Variants of a minibinder against a PEP-CTERM domain protein

The target is a PEP-CTERM protein-sorting domain-containing protein from Alphaproteobacteria.

Target sequence: MAPAAHAVVLLDEPTATAEIGSPGSTTRSFTAGAGAGGIAFTVNGYRTLDGVGSFTDTFTLLLNGDAIYSGSFNLGGGGVDTVFLAPIGASQVISTPGINLGGTAVITVPLALLAGSNSLEFRYEGSDQGLNDEAWGLSALTVTGNALVPEPASWALLVAGFGLTGAALRRRRRALV

Starting binder sequence: QERIMTKKEKKAAMKDLKDIQKYMEEYGGFFNPPAANFIEKNIEAVDKAETFDEYMEEHDKAAAEYKAAQ

Backbone model:
């Protein structure tokens, strides 16, 4: 049995972030090998974030500047849970304990990662009523994918460099003898 | 004693909905036609309503249609 291509953890932030306002954003960068990956995270809404309604707050996940997932979820403010943009295989579980009591969106999104540096932006938008009632944050953030593998030739250069230095020292010692 | 939607409230609601519609036209509207329709119906509801009750009636009809399409 050959194992599947190995996904490794590329970013891991299990604890909750500080509260972030809406509108507002937070970003992360990480190194990956090219290819398929995934992200799982929880959006914590602390008071009154809205799904689609007379007030609407919109969450967007951007990978390398491109929006790849977007939705609006009732996280305490009311409105209808609505997904606007998602790749095949994305999922969300919304938990809303009551009016003004916040809520959570547990989200997973497949990723197409670039070799080298990748960036994520988690963004909330919506009309601000002059009060910071739309506070949010992230928790349980994990990115998986391929690790960036060093080029084997770099190891050969290190070995050759060490070997040539050693040989040069031995030749000098023989000449002195 | 119906609550009137103010010009400021309608403007804010309309901006939020139209920003979402723009996202959906660029990235997701083709792949999620029920969500695009729901946003369009909400835009119409905000535009036509004088009161929150008028808006909510149209919103709730559109929401039921959206949920049935899920």
């Amino acid at each position: 049995m050959a194992p599947a291509a190995h996904a490794v953890v590329l970013l891991d932030e299990p604890t909750a972030t500080a509260e972030i306002g809406s509108p507002g954003s937070t970003t992360r960068s990480f190194t990956a090998g090219a290819g398929a990956g995934g992200i799982a995270f929880t959006v914590n809404g602390y008071r009154t974030l809205d799904g689609v309604g007379s007030f609407t707050d919109t969450f967007t996940l951007l990978l390398n500047g491109d929006a790849i997932y977007s939705g609006s979820f009732n996280l305490g403010g009311g409105g209808v849970d609505t997904v606007f943009l998602a790749p095949i295989g994305a999922s969300q579980v919304i938990s809303t304990p009551g009016i003004n009591l916040g809520g959570t969106a547990v989200i997973t999104v497949p990723l197409a990662l670039l070799a080298g540096s990748n960036s994520l932006e988690f963004r909330y938008e919506g009309s601000d009523q002059g009060l910071n009632d739309e506070a949010w944050g992230l928790s349980a953030l994990t990115v998986t994918g391929n690790a960036l593998v060093p080029e084997p030739a770099s190891w050969a250069l290190l070995v050759a460099g060490f070997g040539l230095t050693g040989a040069a020292l031995r030749r000098r010692r023989r000449a002195l003898v | 004693q119906e609550r009137i939607m103010t010009k400021k409230e309608k403007k804010a609601a309309m901006k939020d909905l139209k920003d979402i519609q723009k996202y959906m036209e660029e990235y997701g509207g083709f792949f999620n036609p029920p969500a695009a329709n729901f946003i369009e119906k909400n835009i119409e509801a905000v535009d036509k309503a004088e009161t929150f009750d008028e808006y909510m009636e149209e919103h709730d009809k559109a929401a039921a249609e959206y949920k049935a399409a899920q």

Every structure and every effect on binding described here comes from computation rather than experiment.

Do K15E and F31V together impair binding of the starting binder to the target?

Result: No, predicted binding improves greatly, and both mutations are carried forward. In the binder's loop, F31 has no stable contact, whereas V31 rests against target L85. On helix 1, E15 gains only a glancing contact with target S127. The compact valine may fit beside the leucine more easily, but neither mutation is tested alone.

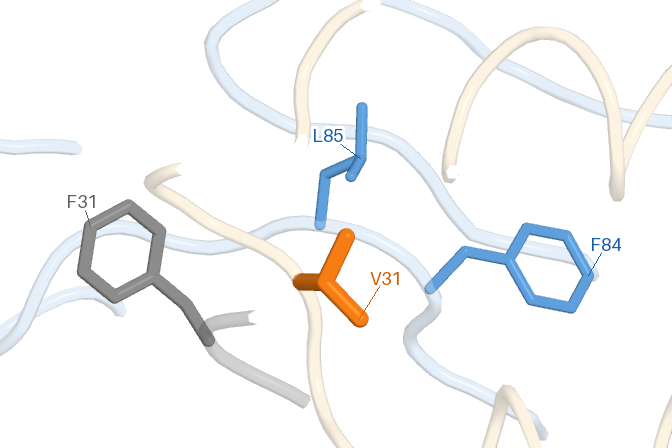
F31V near target F84 and L85, with the old binder laid onto the new pose, the old side chain gray, the new one orange and target residues blue. Only one of the repeated predictions is pictured each time, with dashes for its possible hydrogen bonds; the description keeps to bonds found in a majority of the models.

Imagine a mutant that differs from the best design so far only by N32Y. How does its affinity compare?

Result: Predicted affinity is far lower. The binder's loop residue N32 hydrogen-bonds to the backbone of target V83 and pairs backbone to backbone with target F84. Y32 only grazes both, and binder F30 loses target I68 and L85. The short amide probably anchors the loop in a way a bulky ring cannot.

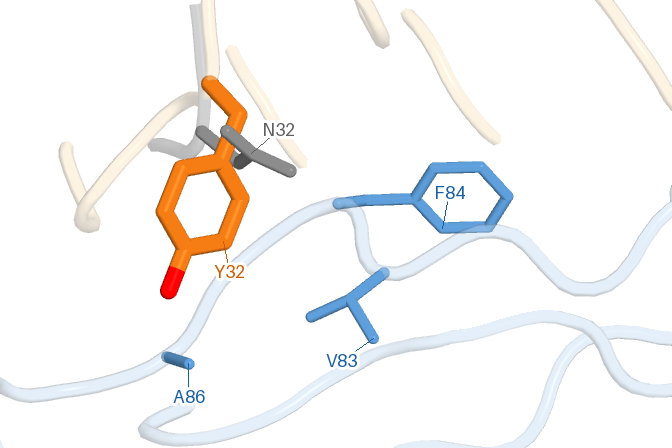
N32Y beside target V83, F84 and A86.

Do A12K and N32E strengthen binding?

Result: No, modelled binding gets much weaker. On binder helix 1, K12 lies against target S127 but lacks the backbone hydrogen bond that A12 makes there. Binder E32 keeps the backbone pairing with target F84 but loses the bond to target V83. Glutamate lacks asparagine's side-chain hydrogen-bond donor, which may explain part of the loss.

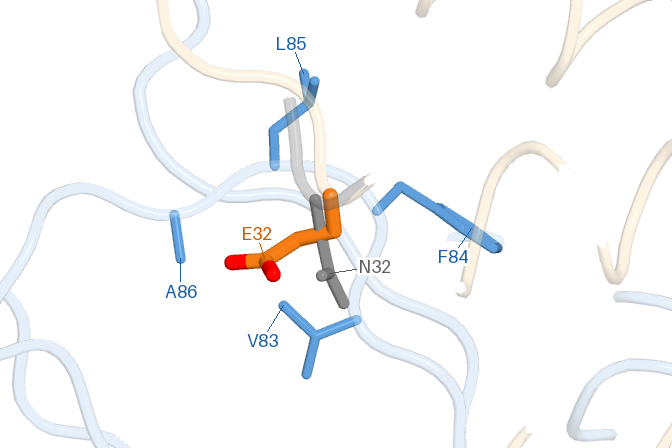
N32E with target V83, F84, L85 and A86.

Does the binder bind the target better with F52W?

Result: No, it is predicted to bind worse. F52, on binder helix 3, only brushes target S54, while the larger W52 settles against it. The contacts do not explain the decline.

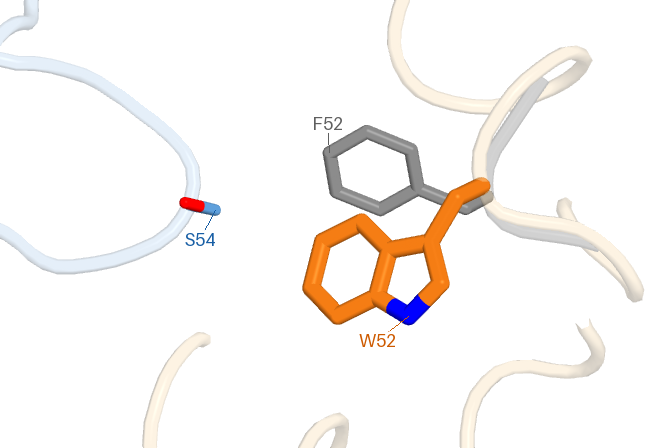
F52W next to target S54.

If the binder carried F30Q and Y55K, would it hold the target more firmly?

Result: No, less firmly in the prediction. The binder's loop residue F30 lies against target I68, L85, A86 and P87 and shares a backbone hydrogen bond with A86, whereas Q30 just reaches A86. On binder helix 3, K55 keeps the bond from Y55 to the backbone of target G53, but loses the bond to target S54 and the packing on both. Losing either ring could be responsible.

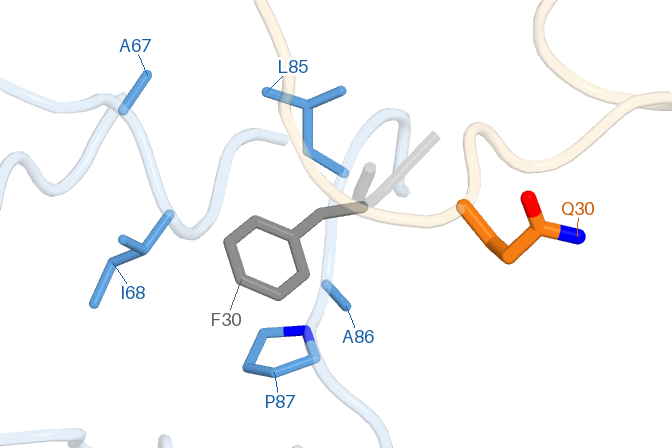
F30Q among target A67, I68, L85, A86 and P87.

Do E15N and A35W impair binding?

Result: Yes, predicted binding is severely impaired. The mutant cannot be placed reliably on the target, so its contacts are unknown. In the best design so far, binder E15 hardly meets target S127, while A35, on binder helix 2, sits against target F84. Tryptophan plausibly needs more room than that spot offers.

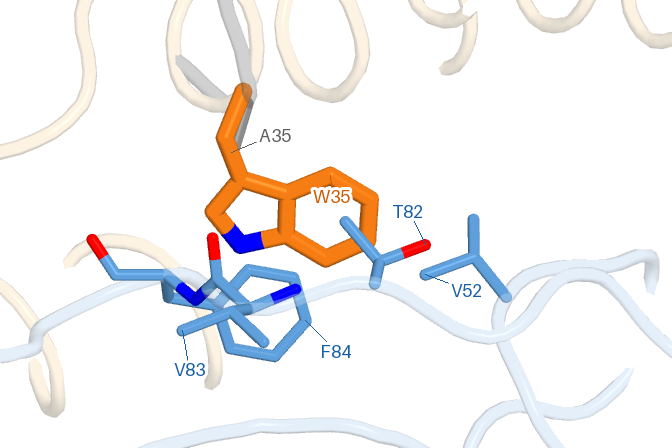
A35W laid onto the earlier design's pose, with target V52, T82, V83 and F84.

Suppose the best design so far changes only by M24V and F38Q. How does its affinity compare?

Result: Computed affinity is much lower, with no dependable model of the complex. Before the change, M24 on binder helix 1 touches target F84, and F38 on binder helix 2 covers target V52, V80 and T82. Shortening one side chain and making the other polar probably weakens this largely hydrophobic packing.

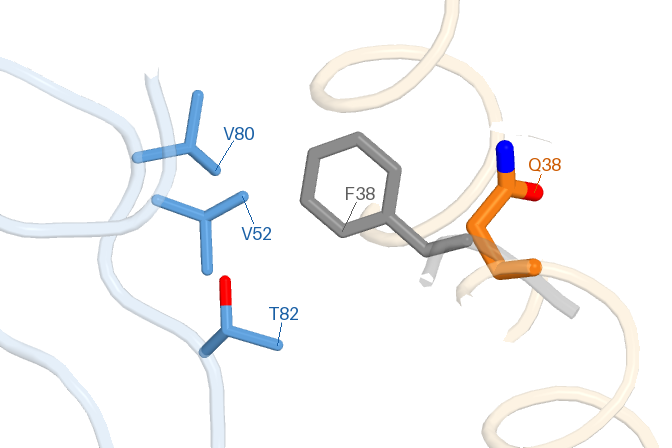
F38Q laid onto the earlier design's pose, with target V52, V80 and T82.

Do I20Q and Y23H strengthen binding?

Result: No, binding is predicted to get far weaker. On binder helix 1, I20 nestles against target T58 and F84, and Q20 trades this for a hydrogen bond to T58. Binder Y23 contacts target T60, A67 and E125 and hydrogen-bonds to target R123 and E125, while H23 merely skims E125. The whole binder shifts, possibly in part because glutamine is a poor partner for the ring of target F84.

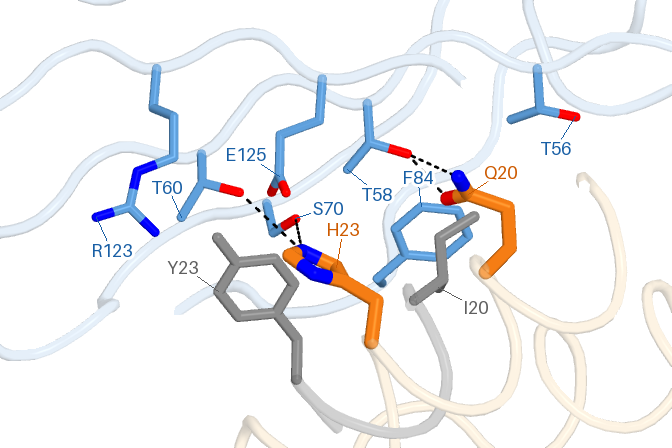
Y23H and I20Q with target T56, T58, T60, S70, F84, R123 and E125.

Does the binder bind better with I20T and V31Y?

Result: No, far worse according to the model, which finds no trustworthy placement. Threonine offers less hydrophobic surface than binder I20 does to target T58 and F84. Tyrosine puts a large ring back where binder V31 meets target L85. Either mutation could spoil the fit.

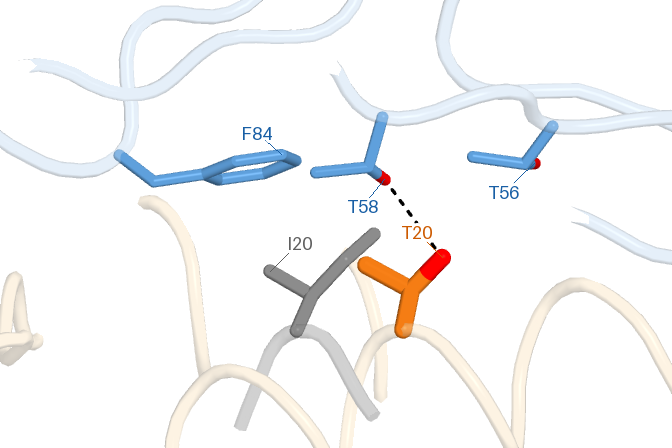
I20T near target T56, T58 and F84.

With F38V alone, would the binder hold the target more firmly?

Result: No, its predicted hold is much looser. Binder V38 still reaches target V52 and V80 but loses T82. Binder D16 and Y23 also lose hydrogen bonds to target T56 and R123, respectively, and new contacts from binder N42 and H59 do not compensate. The breadth of phenylalanine seems necessary to span this patch.

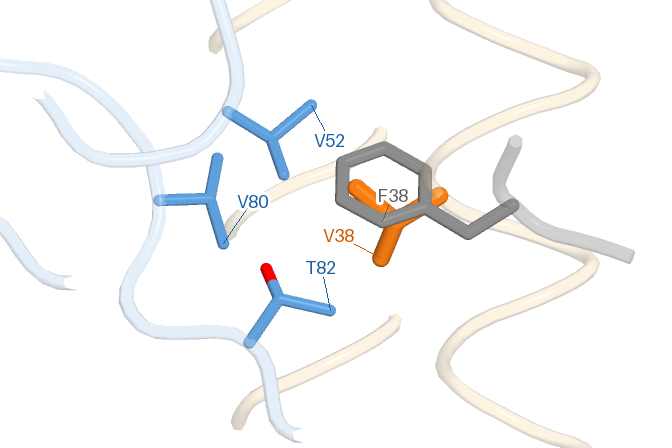
F38V facing target V52, V80 and T82.

Do V31A and Y66R impair binding?

Result: Yes, computed binding suffers greatly, and the mutant's position on the target is uncertain. Alanine trims the binder side chain that meets target L85. On binder helix 3, arginine replaces a tyrosine that leans on target T82 and hydrogen-bonds to the backbone of target V83. Both sites may matter, but their effects cannot be separated here.

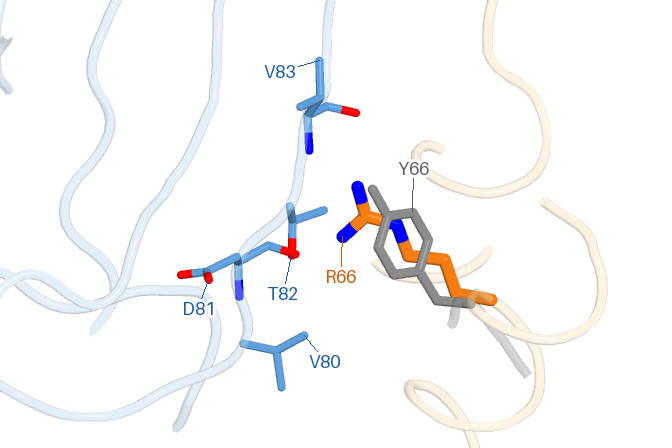
Y66R laid onto the earlier design's pose, with target V80, D81, T82 and V83.

Imagine the best design so far with Y23L as its only change. How does its affinity compare?

Result: Predicted affinity is higher, and Y23L is carried forward. Binder L23 gives up tyrosine's contacts with target T60, A67, R123 and E125, hydrogen bonds included, and rests on target L85 instead. Pairing two leucines may be worth more than polar bonds that must compete with water.

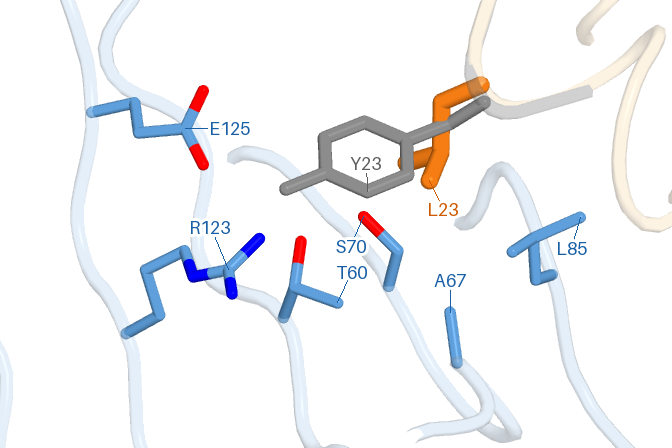
Y23L with target T60, A67, S70, L85, R123 and E125.

Does A35I strengthen binding?

Result: No, expected binding is far weaker, and no reliable bound arrangement emerges. Binder A35 sits directly against target F84. Isoleucine is also hydrophobic, so its bulk is the likely problem, in keeping with the earlier mutant containing A35W.

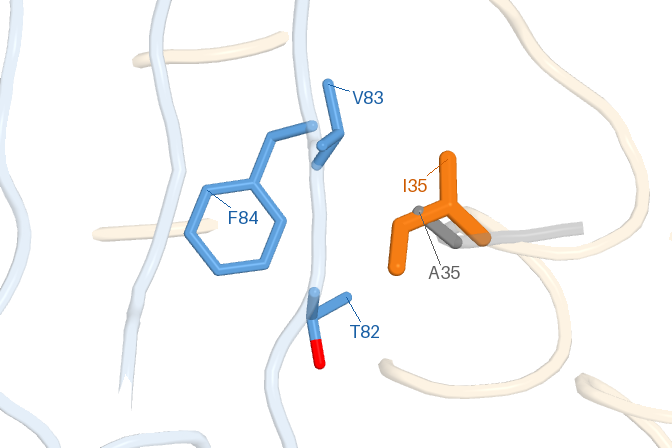
A35I laid onto the earlier design's pose, with target T82, V83 and F84.

Does the binder bind better with E25K and Y27A?

Result: No, predicted binding is about the same, and the pair is not kept. Position 25 on binder helix 1 makes no lasting target contact with either charge. In the binder's loop, A27 retains the contact with target L85 but drops those of Y27 with target D66 and A67, which therefore appear dispensable.

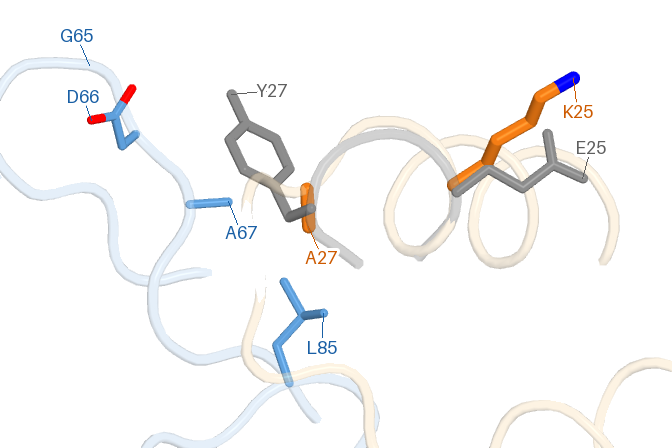
Y27A and E25K with target G65, D66, A67 and L85.

If the binder carried M24K and F52Y, would it grip the target more firmly?

Result: No, the modelled grip is far weaker. Binder M24 touches target F84, but K24 finds no steady partner, and binder L23 and F30 lose contacts too. Binder Y52, like F52, only brushes target S54. This suggests that a charge beside the hydrophobic patch is the larger problem, though M24K is not tested alone.

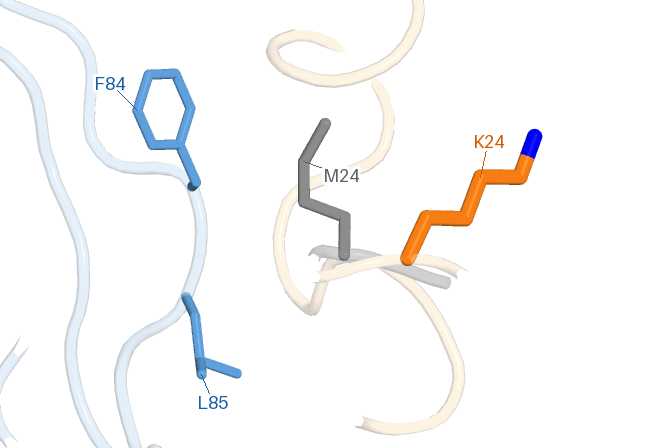
M24K near target F84 and L85.

Do L17F and F30R impair binding?

Result: No, predicted binding is left about intact, and the best design so far stays unchanged. On binder helix 1, F17, like L17, touches the target only lightly. Binder R30 loses target P87 but keeps the packing on target I68 and L85 and the backbone bond with A86, adding a bond to the backbone of target A67. Arginine's long hydrocarbon stem may stand in for the ring.

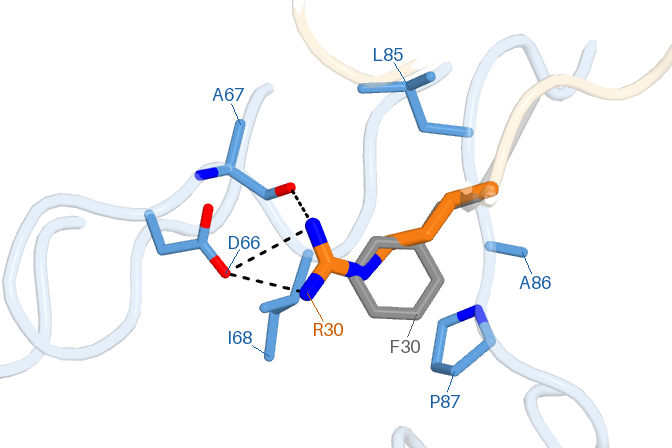
F30R among target D66, A67, I68, L85, A86 and P87.

Picture a mutant that differs from the best design so far only by F30V and V31M. How does its affinity compare?

Result: Predicted affinity is lower. Both original loop residues touch target L85, whereas neither replacement keeps any stable target contact. Binder N32 also loses its backbone bond with target F84, and binder A35 its packing there. The loop appears to lose its seating, though either mutation could be the cause.

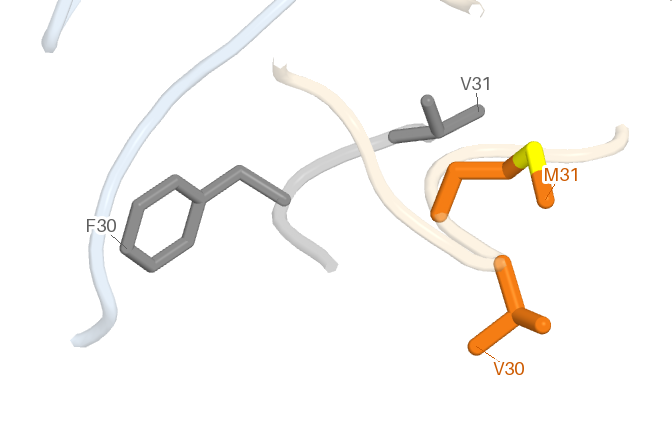
F30V and V31M, with the old binder laid onto the new pose and no target residue close enough to draw.

Do N42M and Y66F strengthen binding?

Result: No, computed binding gets weaker. Position 42 on binder helix 2 only grazes target V52 before and after. Binder F66 lies against target V80 and T82 but lacks tyrosine's hydrogen bond to the backbone of target V83. Nearby contacts rearrange, with binder F38 losing target T82. The missing hydroxyl is a plausible cause, although N42M may contribute.

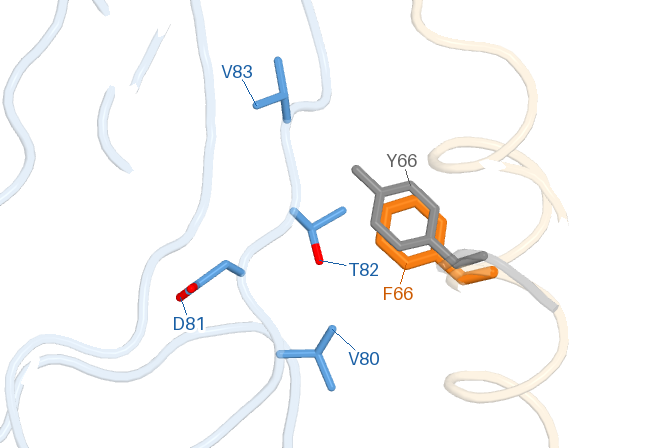
Y66F beside target V80, D81, T82 and V83.

The best design overall carries K15E, Y23L and F31V. It is predicted to bind far better than the start, with a confidently modelled interface.

Final binder sequence: QERIMTKKEKKAAMEDLKDIQKLMEEYGGFVNPPAANFIEKNIEAVDKAETFDEYMEEHDKAAAEYKAAQ

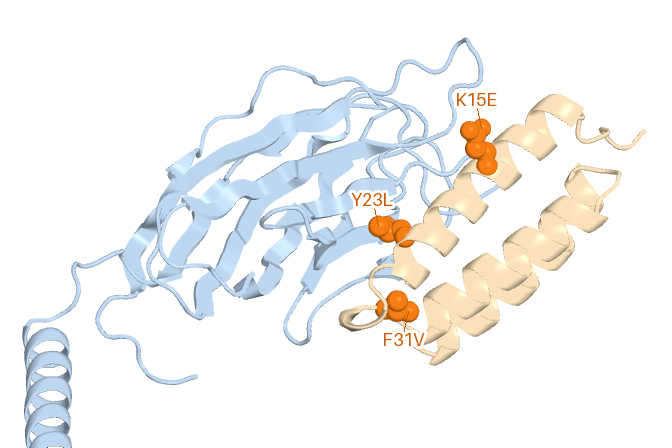
The whole final complex, with the target pale blue, the binder pale orange and the side chains that differ from the start as orange spheres.

The predictions favor a binder that covers target F84 and L85 with well-fitted hydrophobic side chains: binder I20, M24, A35 and I39 against F84, and binder L23 and V31 against L85. They favor a residue as small as alanine at binder position 35 and a broad ring at 38, spanning target V52, V80 and T82. Binder position 30 seems to need a side chain that reaches target I68 and L85 while preserving the backbone bond to A86, as phenylalanine and arginine do.

The predictions also favor hydrogen bonds to the target's backbone, most clearly from binder N32 to target V83, and less certainly from binder Y66 and Y55, which change only in double mutants. They argue against bulk at binder positions 32 and 35, a smaller residue at 38, tryptophan at 52 and, on evidence from paired mutations, polar or charged residues at 20 and 24.